Side-chain replacements in a nanobody against a Clostridioides difficile DUF4352 protein

The target was a DUF4352 domain-containing protein from Clostridioides difficile, possibly represented here by just one domain.

Target sequence: MDGAKVSVKNVRKLESDSNVYAVEIEITNTGDTDLESDFLQNYILKTDDNTVGNAINNQELNGELLFDTIHPGDTLKGEIAFELTKDTKPKTIEIAYENVGKYTVFDL

Starting nanobody: QVQLVESGGGLVQAGGSLRLSCAASGLTFSTSNMGWFRQAPGKEREFVAAITYTGKTKYADSVKGRFTISRDNSKNTQYLQMNSLKPEDTAVYYCAASQTPNFSNSSLYTYWGQGTQVTVSS

Structure prediction before any mutation:
């Protein structure tokens, strides 16, 4: 009973004085009961230089992933912003699931 | 330095209403997520409500339909409107703030107020 499909749809660089990227994520409820979007607990972006991006709030994002209930069959779309070390680029994002220490790695 | 200052607490009879305010300074309020937590004597601090910097809200099940969180970025202030108060709502209420998107519990909030007492008599 997986109950959710998580996918990365896009990565875009924001116009900023610092090195900021937005990662677009979709969450589809494939189960038969409501899913709280907060079940994804951590988003860890690694760069091509193996540094870790810093998750930040940003007013230019298209959609927000927190605090939503996803009904069966529905999809939530949103972006998370990361500030990366200067002159690095996103390489992977790891998304951790609630309560299990399990994660999925996506190539960016 | 960041300061969060709560006000609006007090004594109220069951069924009554109170409005809490939390004025913030020393942070960029427009990109901060804000929350309310409460702690009754002898109990652990518990989540009450949160509002993200974009205006999305979340409530504890025990307060849904009775409490409303809001924010006014022009005043650097968040609010908690508490209606239909019950004796079980008696607690010290704390304002909290975070400038990151990942929060699931109190450990993810960086800044805290001193608290304001709410007492609901039967």
């Amino acid at each position: 009973m997986d109950g959710a499909k998580v996918s990365v749809k896009n990565v875009r660089k924001l116009e900023s004085d610092s090195n900021v990227y937005a990662v677009e994520i979709e969450i589809t409820n494939t189960g038969d009961t409501d899913l709280e979007s907060d079940f994804l607990q951590n988003y860890i972006l690694k760069t091509d230089d193996n540094t870790v991006g810093n998750a930040i709030n940003n007013q230019e994002l298209n959609g927000e992933l927190l605090f939503d209930t996803i009904h069966p069959g529905d999809t939530l779309k949103g972006e998370i912003a990361f500030e990366l070390t200067k002159d690095t680029k996103p390489k992977t994002i790891e998304i951790a699931y609630e309560n299990v220490g399990k994660y999925t790695v996506f190539d960016l | 330095q960041v300061q969060l200052v709560e006000s609006g607490g007090g004594l109220v009879q069951a069924g009554g209403s109170l409005r809490l305010s939390c004025a913030a300074s020393g942070l960029t309020f427009s990109t901060s997520n804000m929350g309310w937590f409460r702690q009754a004597p002898g109990k652990e601090r518990e989540f009450v409500a949160a509002i993200t910097y974009t205006g999305k809200t979340k409530y504890a099940d025990s307060v849904k339909g009775r409490f409303t969180i809001s924010r006014d970025n022009s005043k650097n202030t968040q609010y908690l409107q508490m209606n239909s108060l019950k004796p079980e709502d008696t607690a010290v209420y704390y304002c909290a703030a975070s400038q990151t998107p990942n929060f699931s519990n109190s450990s993810l909030y960086t800044y805290w107020g001193q608290g304001t007492q709410v007492t609901v008599s039967s």

The site comprised target loop residues Asp38, Leu40, Ala55 to Gln59, Leu61, Glu64, Leu66 and Phe67, with strand residues Gln41 to Tyr43, Asp68 and Ile80. Numbering is sequential along each chain and follows no antibody scheme. All structures and binding effects here were predicted by computation, not measured. Each variant was made from the running best, initially the starting nanobody, and compared with it.

1. Thr52Glu/Thr54Arg was predicted to be tolerated, and the running best was unchanged. Both CDR2 threonines had hydrogen-bonded to target Glu64. The new Glu52 put a like charge near it, whereas Arg54 formed a salt bridge with it and reached the backbone of target Leu61 and Gly63. Attraction and repulsion may have cancelled.

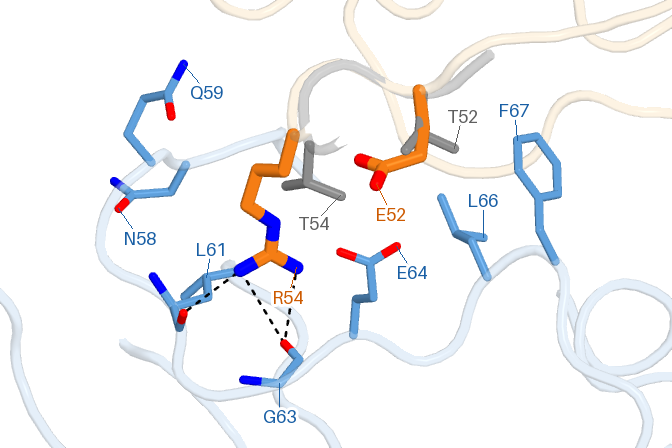
Thr52Glu/Thr54Arg near target Leu61, Gly63, Glu64 and Phe67, with old side chains gray, new ones orange and target residues blue. Throughout, dashed lines are the polar contacts of just the one model drawn; a bond that most other predictions lack is treated as absent in the text.

2. Tyr53Asn/Lys56Arg was a far poorer predicted binder. In CDR2, Tyr53 had lain against target Asn57 to Gln59, while Lys56 had hydrogen-bonded to the backbone of target Glu64 and Leu66 and formed a salt bridge with Asp68. The variant could not be placed reliably. Either the missing ring or arginine's broader tip could have been responsible.

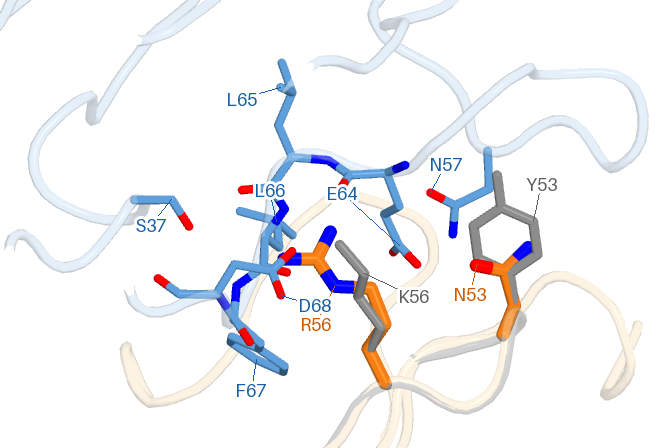
Tyr53Asn/Lys56Arg laid onto the earlier design's pose, near target Asn57, Glu64, Leu66 and Asp68.

3. Thr52Ser/Thr54Pro scored level with the running best and was not kept. Both positions lost their hydrogen bonds to target Glu64, although Pro54 still rested against it and Ser52 packed with target Leu66 and Phe67. Binder Tyr53 also reached Leu66. Those hydrogen bonds therefore appeared dispensable, perhaps because packing compensated.

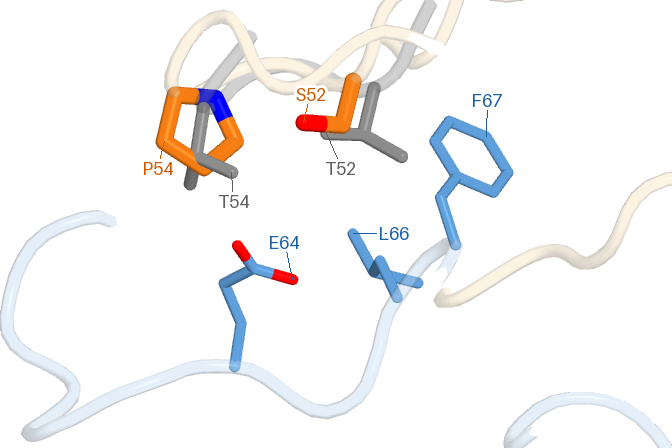
Thr52Ser/Thr54Pro beside target Glu64, Leu66 and Phe67.

4. Ser30Glu/Lys58Thr was predicted to weaken binding. The backbone of CDR1 Ser30 had hydrogen-bonded to target Gln59, and CDR2 Lys58 had formed a salt bridge with target Asp38 while lying against Phe67. No dependable pose emerged. Both replacements made the binder more negative, which plausibly suited this acidic site poorly.

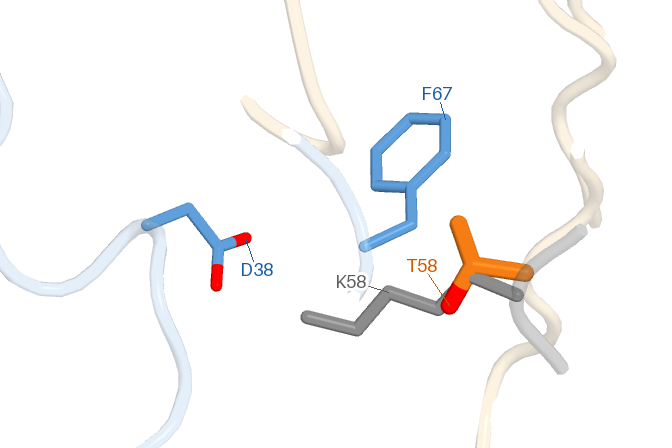
Lys58Thr with target Asp38 and Phe67.

5. Lys58Ile alone scored below the running best, again with an uncertain binding geometry. Isoleucine could offer a hydrophobic surface to target Phe67, but no charge to Asp38. Together with the threonine variant, this suggested that lysine's reach and positive tip mattered here.

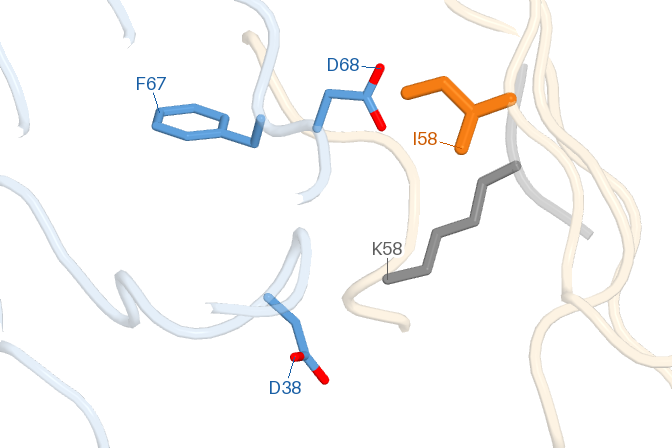
Lys58Ile near target Asp38, Phe67 and Asp68.

6. Lys56Glu/Pro101Gly was predicted to be severely damaging, and no trustworthy complex was obtained. Glutamate reversed a charge that had sat by target Glu64 and Asp68. Glycine removed a rigid CDR3 proline that had grazed target Ala55, Asn57, Leu66 and Ile80. Repulsion was a likely cause, but added loop flexibility could have contributed.

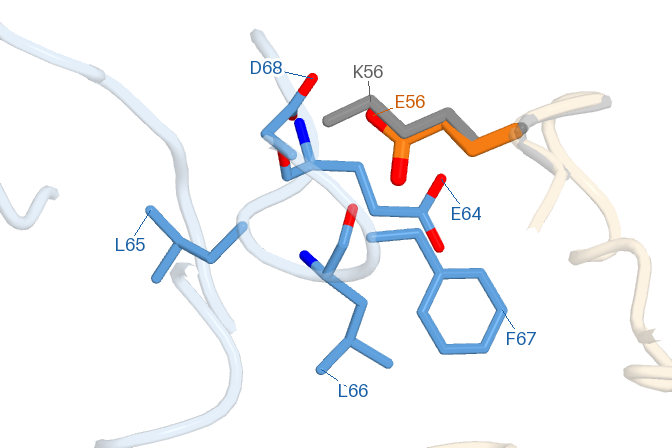
Lys56Glu laid onto the earlier design's pose, near target Glu64, Leu66 and Asp68.

7. Thr100Gly/Asn102Thr was predicted to be advantageous and became the running best. In CDR3, Gly100 kept slight contact with target Ala55 and Asn57 and added Ile56, while position 102 exchanged faint contact with target Gln41 and Tyr43 for Leu66. Binder Ala50 and Lys58 stopped packing against Phe67. These contacts did not explain the gain; the loop may have adopted a more comfortable shape.

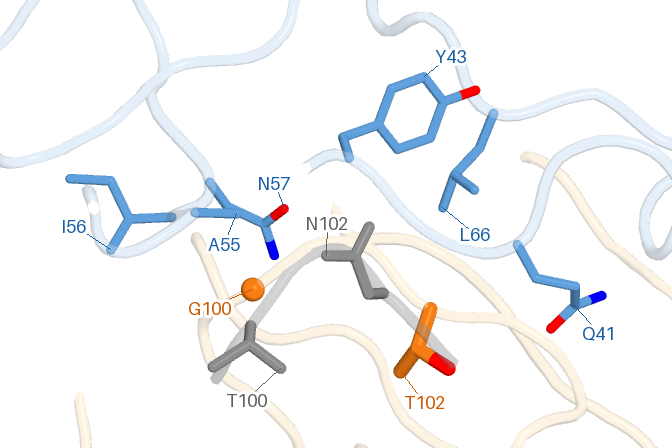
Thr100Gly/Asn102Thr near target Gln41, Tyr43, Ala55 to Asn57 and Leu66.

8. Thr102Phe was a poorer predicted binder. Where threonine had only brushed target Leu66, the ring packed against Phe67. Binder Ala50 and Lys58 regained Phe67 too, and binder Phe103 reached target Leu40. The added packing could not account for the decline, which might have reflected the cost of fitting a bulky residue into CDR3.

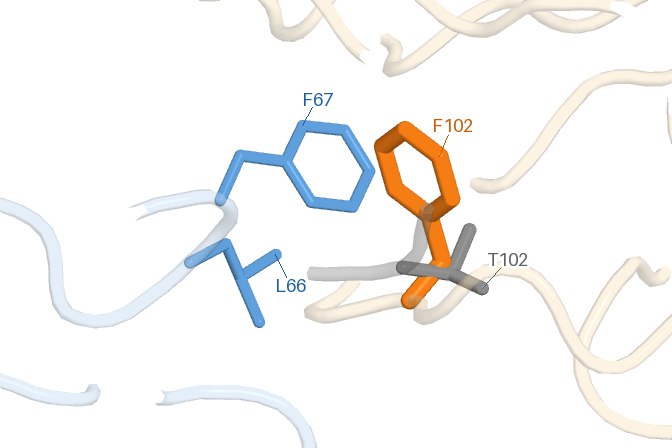
Thr102Phe beside target Leu66 and Phe67.

9. Asn33Leu/Lys56Ser scored far below the running best, and its pose was unresolved. Leucine could not reproduce the side-chain hydrogen bonding available to CDR1 Asn33, which had bonded to target Asn57. Serine was uncharged and probably too short to follow Lys56 along target Glu64 to the Leu66 backbone. The effects could not be separated.

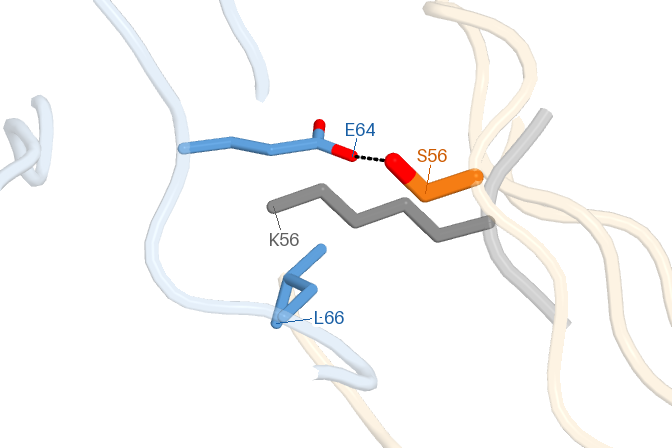
Lys56Ser near target Glu64 and Leu66.

10. Gly100Asn/Thr102Tyr was predicted to weaken binding. Asn100 lost glycine's light contact with target Ile56, and Tyr102, despite its size, merely skimmed Leu66 as threonine had. Binder CDR2 gained packing against target Leu66 and Phe67, so the contacts offered little explanation. This stretch of CDR3 possibly preferred small residues.

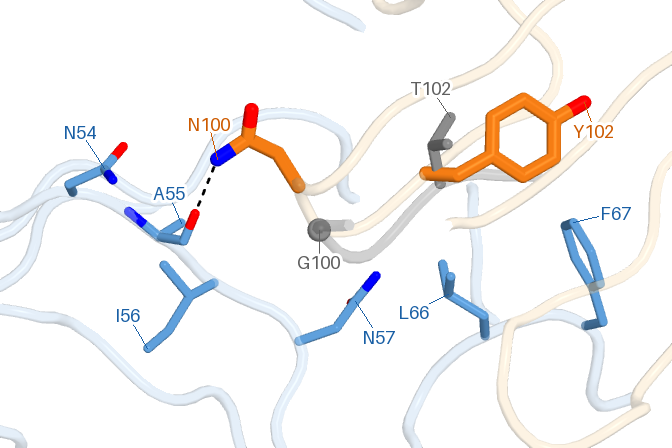
Gly100Asn/Thr102Tyr near target Ala55 to Asn57, Leu66 and Phe67.

11. Asn105Ser was predicted to be neutral and was not carried forward. Both side chains at this CDR3 position only grazed target Gln41, consistent with a peripheral spot where either small polar residue would serve.

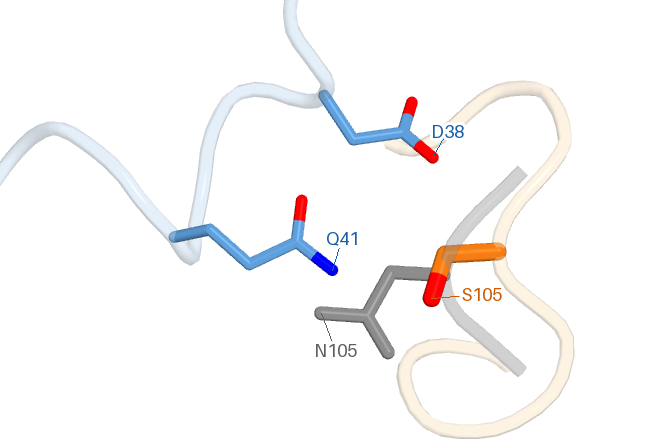
Asn105Ser near target Asp38 and Gln41.

12. Ser32Ala/Gln99Arg was predicted to strengthen binding and became the running best. CDR1 Ala32 stayed in marginal contact with target Asn57, and CDR3 Arg99 preserved the main-chain hydrogen bond to that residue. Binder Ala50 and Lys58 recovered target Phe67, and Thr52 gained Leu66. Arginine made no salt bridge with the target, so any benefit may have come from general charge complementarity; alanine's share was unknown.

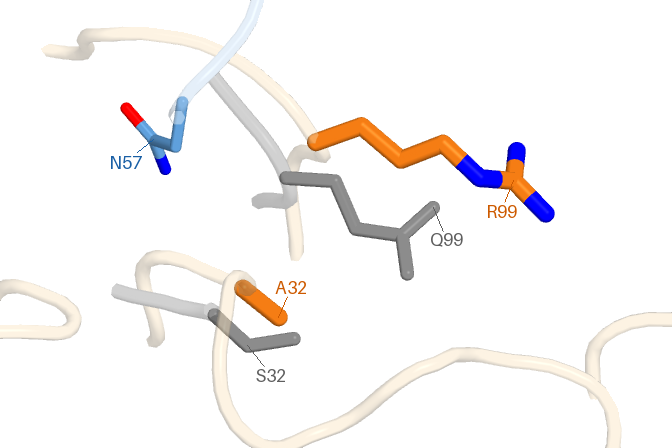
Ser32Ala/Gln99Arg with target Asn57.

13. Tyr53Leu/Arg99Glu scored below the running best. Leu53 still packed against target Asn57 and Gln59 but lost tyrosine's packing and hydrogen bond with Asn58. Glu99 kept the main-chain bond to Asn57. CDR3 gained hydrogen bonds to target Asn57 and Asp38, while packing shifted around Leu66, Phe67 and Ile80. Losing the tyrosine, reversing the charge, or both apparently outweighed the new bonds.

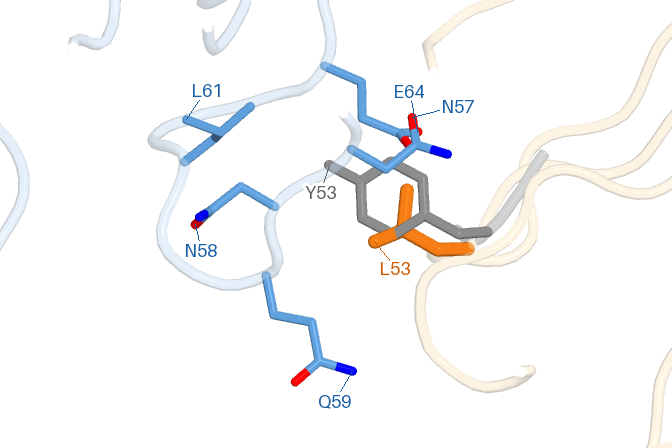
Tyr53Leu beside target Asn57, Asn58, Gln59, Leu61 and Glu64.

14. Thr31Phe/Phe103Met was a much poorer predicted binder. CDR1 Phe31 retained threonine's backbone hydrogen bond to target Asn57 and its packing with Gln59. CDR3 Met103 kept target Asp38, Gln41, Tyr43 and Leu66 but lost Leu40. So small a change in contacts hardly explained the drop. A flexible chain may have filled the ring's space poorly, or position 31 may have been crowded.

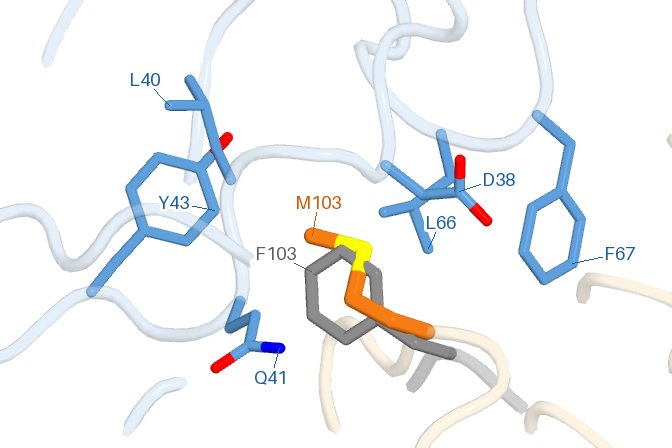
Phe103Met among target Asp38, Leu40, Gln41, Tyr43, Leu66 and Phe67.

15. Thr102Leu was predicted to be damaging. Threonine had lightly touched target Leu66 and Phe67, whereas leucine packed against Phe67. As with phenylalanine, firmer contact brought no benefit, suggesting that the smaller, polar threonine suited the loop itself better.

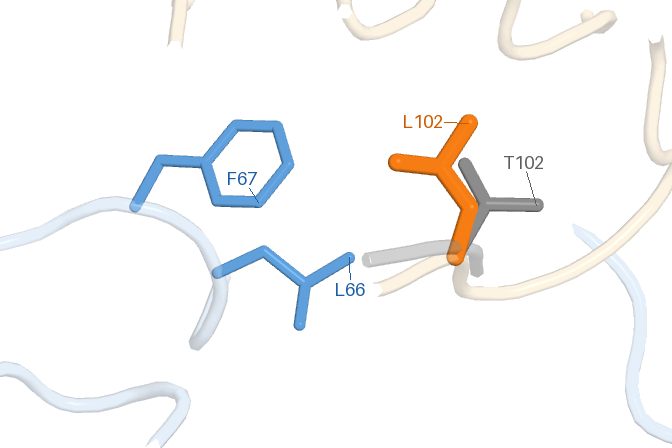
Thr102Leu next to target Leu66 and Phe67.

16. Asn33Asp scored above the running best and replaced it. Aspartate kept the hydrogen bond to target Asn57, though it brought a like charge near Glu64. Binder Pro101 lost target Ile80, and binder Phe103 lost target Asp38 and Leu40. The contacts alone did not explain the improvement, but a carboxylate may have accepted the hydrogen bond more strongly than the amide had.

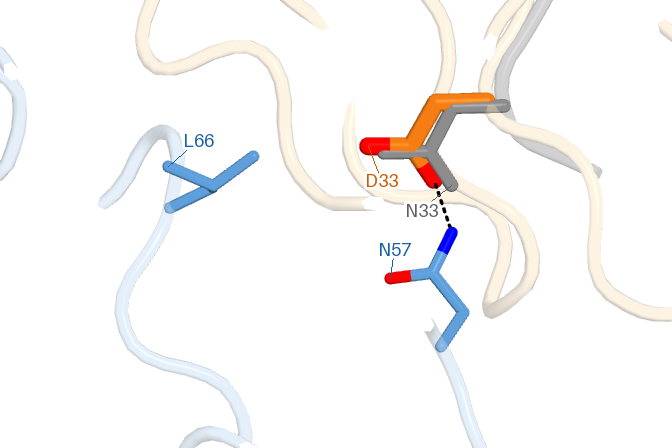
Asn33Asp with target Asn57 and Leu66.

17. Ala50Val/Phe103Asp was predicted to weaken binding. CDR2 Val50 packed against target Phe67 just as alanine had. Asp103 hydrogen-bonded to target Gln41 but gave up the ring's packing with Gln41, Tyr43 and Leu66. A small charged group in this partly hydrophobic patch seemed the likelier cause, though valine was not tested alone.

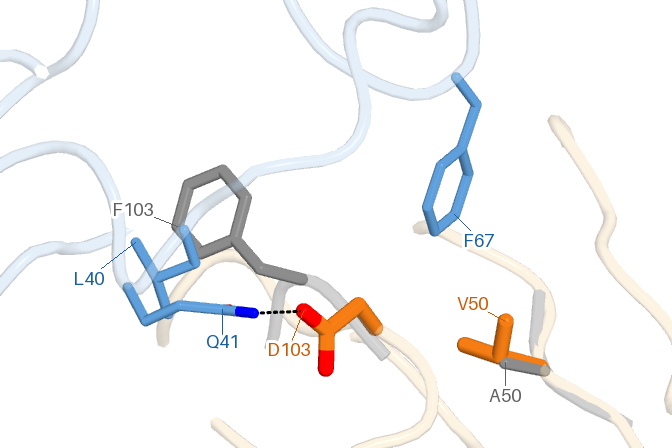
Ala50Val/Phe103Asp near target Leu40, Gln41 and Phe67, with the old binder laid onto the new pose.

18. Tyr53Asp was a poorer predicted binder. Aspartate touched only target Asn57, losing Gln59 and both the packing and the hydrogen bond with Asn58. Binder Thr52 also lost its packing with target Glu64, and Lys56 its bond to that residue's backbone. This single replacement supported a role for tyrosine's broad ring, consistent with the asparagine and leucine variants.

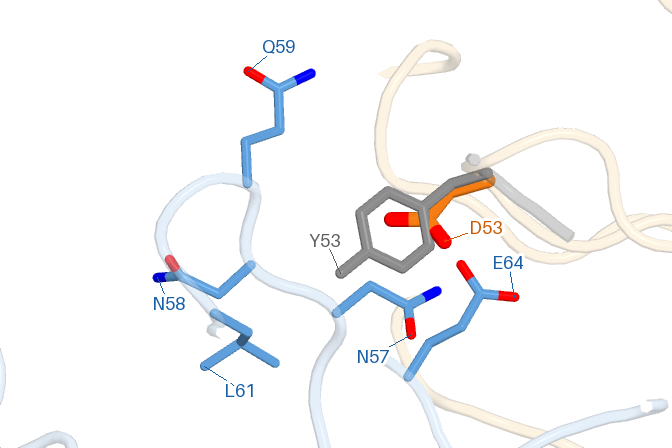
Tyr53Asp beside target Asn57, Asn58, Gln59, Leu61 and Glu64.

19. Phe103Tyr/Leu108Tyr was predicted to be tolerated, leaving the running best in place. Tyr103 held on to target Gln41 and Leu66 but not Tyr43. At CDR3 position 108, leucine's packing with target Asn42 became light contact with Gln41 and Asn42, while binder Pro101 regained target Ile80. Retaining an aromatic ring at 103 probably preserved the fit.

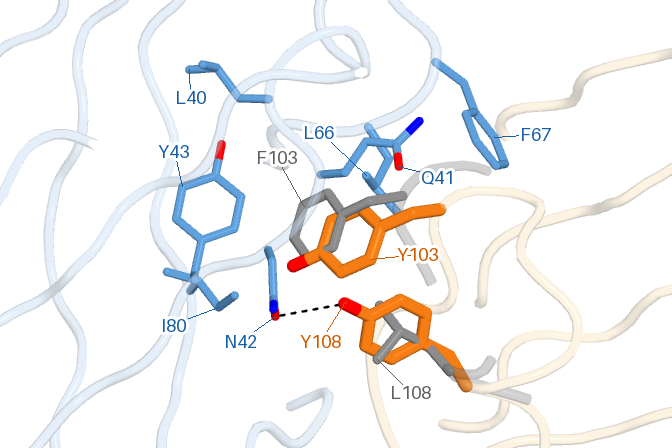
Phe103Tyr/Leu108Tyr near target Gln41, Asn42, Tyr43, Leu66 and Ile80.

The best design overall was variant 16, which carried Ser32Ala/Asn33Asp/Gln99Arg/Thr100Gly/Asn102Thr. It was a far better predicted binder than the starting nanobody, and its interface was modelled with confidence.

Final nanobody: QVQLVESGGGLVQAGGSLRLSCAASGLTFSTADMGWFRQAPGKEREFVAAITYTGKTKYADSVKGRFTISRDNSKNTQYLQMNSLKPEDTAVYYCAASRGPTFSNSSLYTYWGQGTQVTVSS

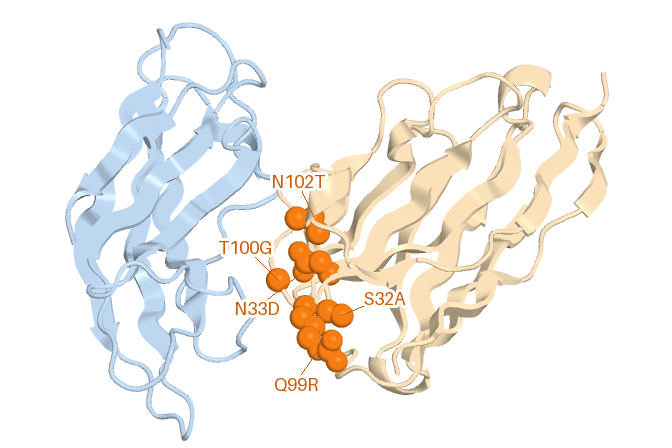
The whole final complex, with the target pale blue, the binder pale orange and side chains that differ from the start as orange spheres.

The predictions favored a binder that surrounded target Asn57 with hydrogen bonds, from the backbones of Thr31 and Arg99 and from Asp33. They favored aromatic rings at binder position 53, against target Asn57 to Gln59, and at 103, against Gln41, Tyr43 and Leu66. Binder Lys56 and Lys58 supplied long, positive side chains that lay against target Phe67 and paired with Asp68 and Asp38, respectively. Binder Ala50, Thr52 and Pro101 completed the packing around target Leu66 and Phe67.

Ala32 with Arg99, and Gly100 with Thr102, were favored as pairs, while binder positions 52, 54 and 105 accepted the alternatives tried. The predictions argued against large hydrophobic residues at 102, removing Tyr53, and replacing Lys58. Changing Lys56 or losing the ring at 103 also looked unfavorable, although those replacements always came with another. Added negative charge was mostly associated with poorer predicted binding, with Asp33, a direct partner of target Asn57, the one case in which it was favored.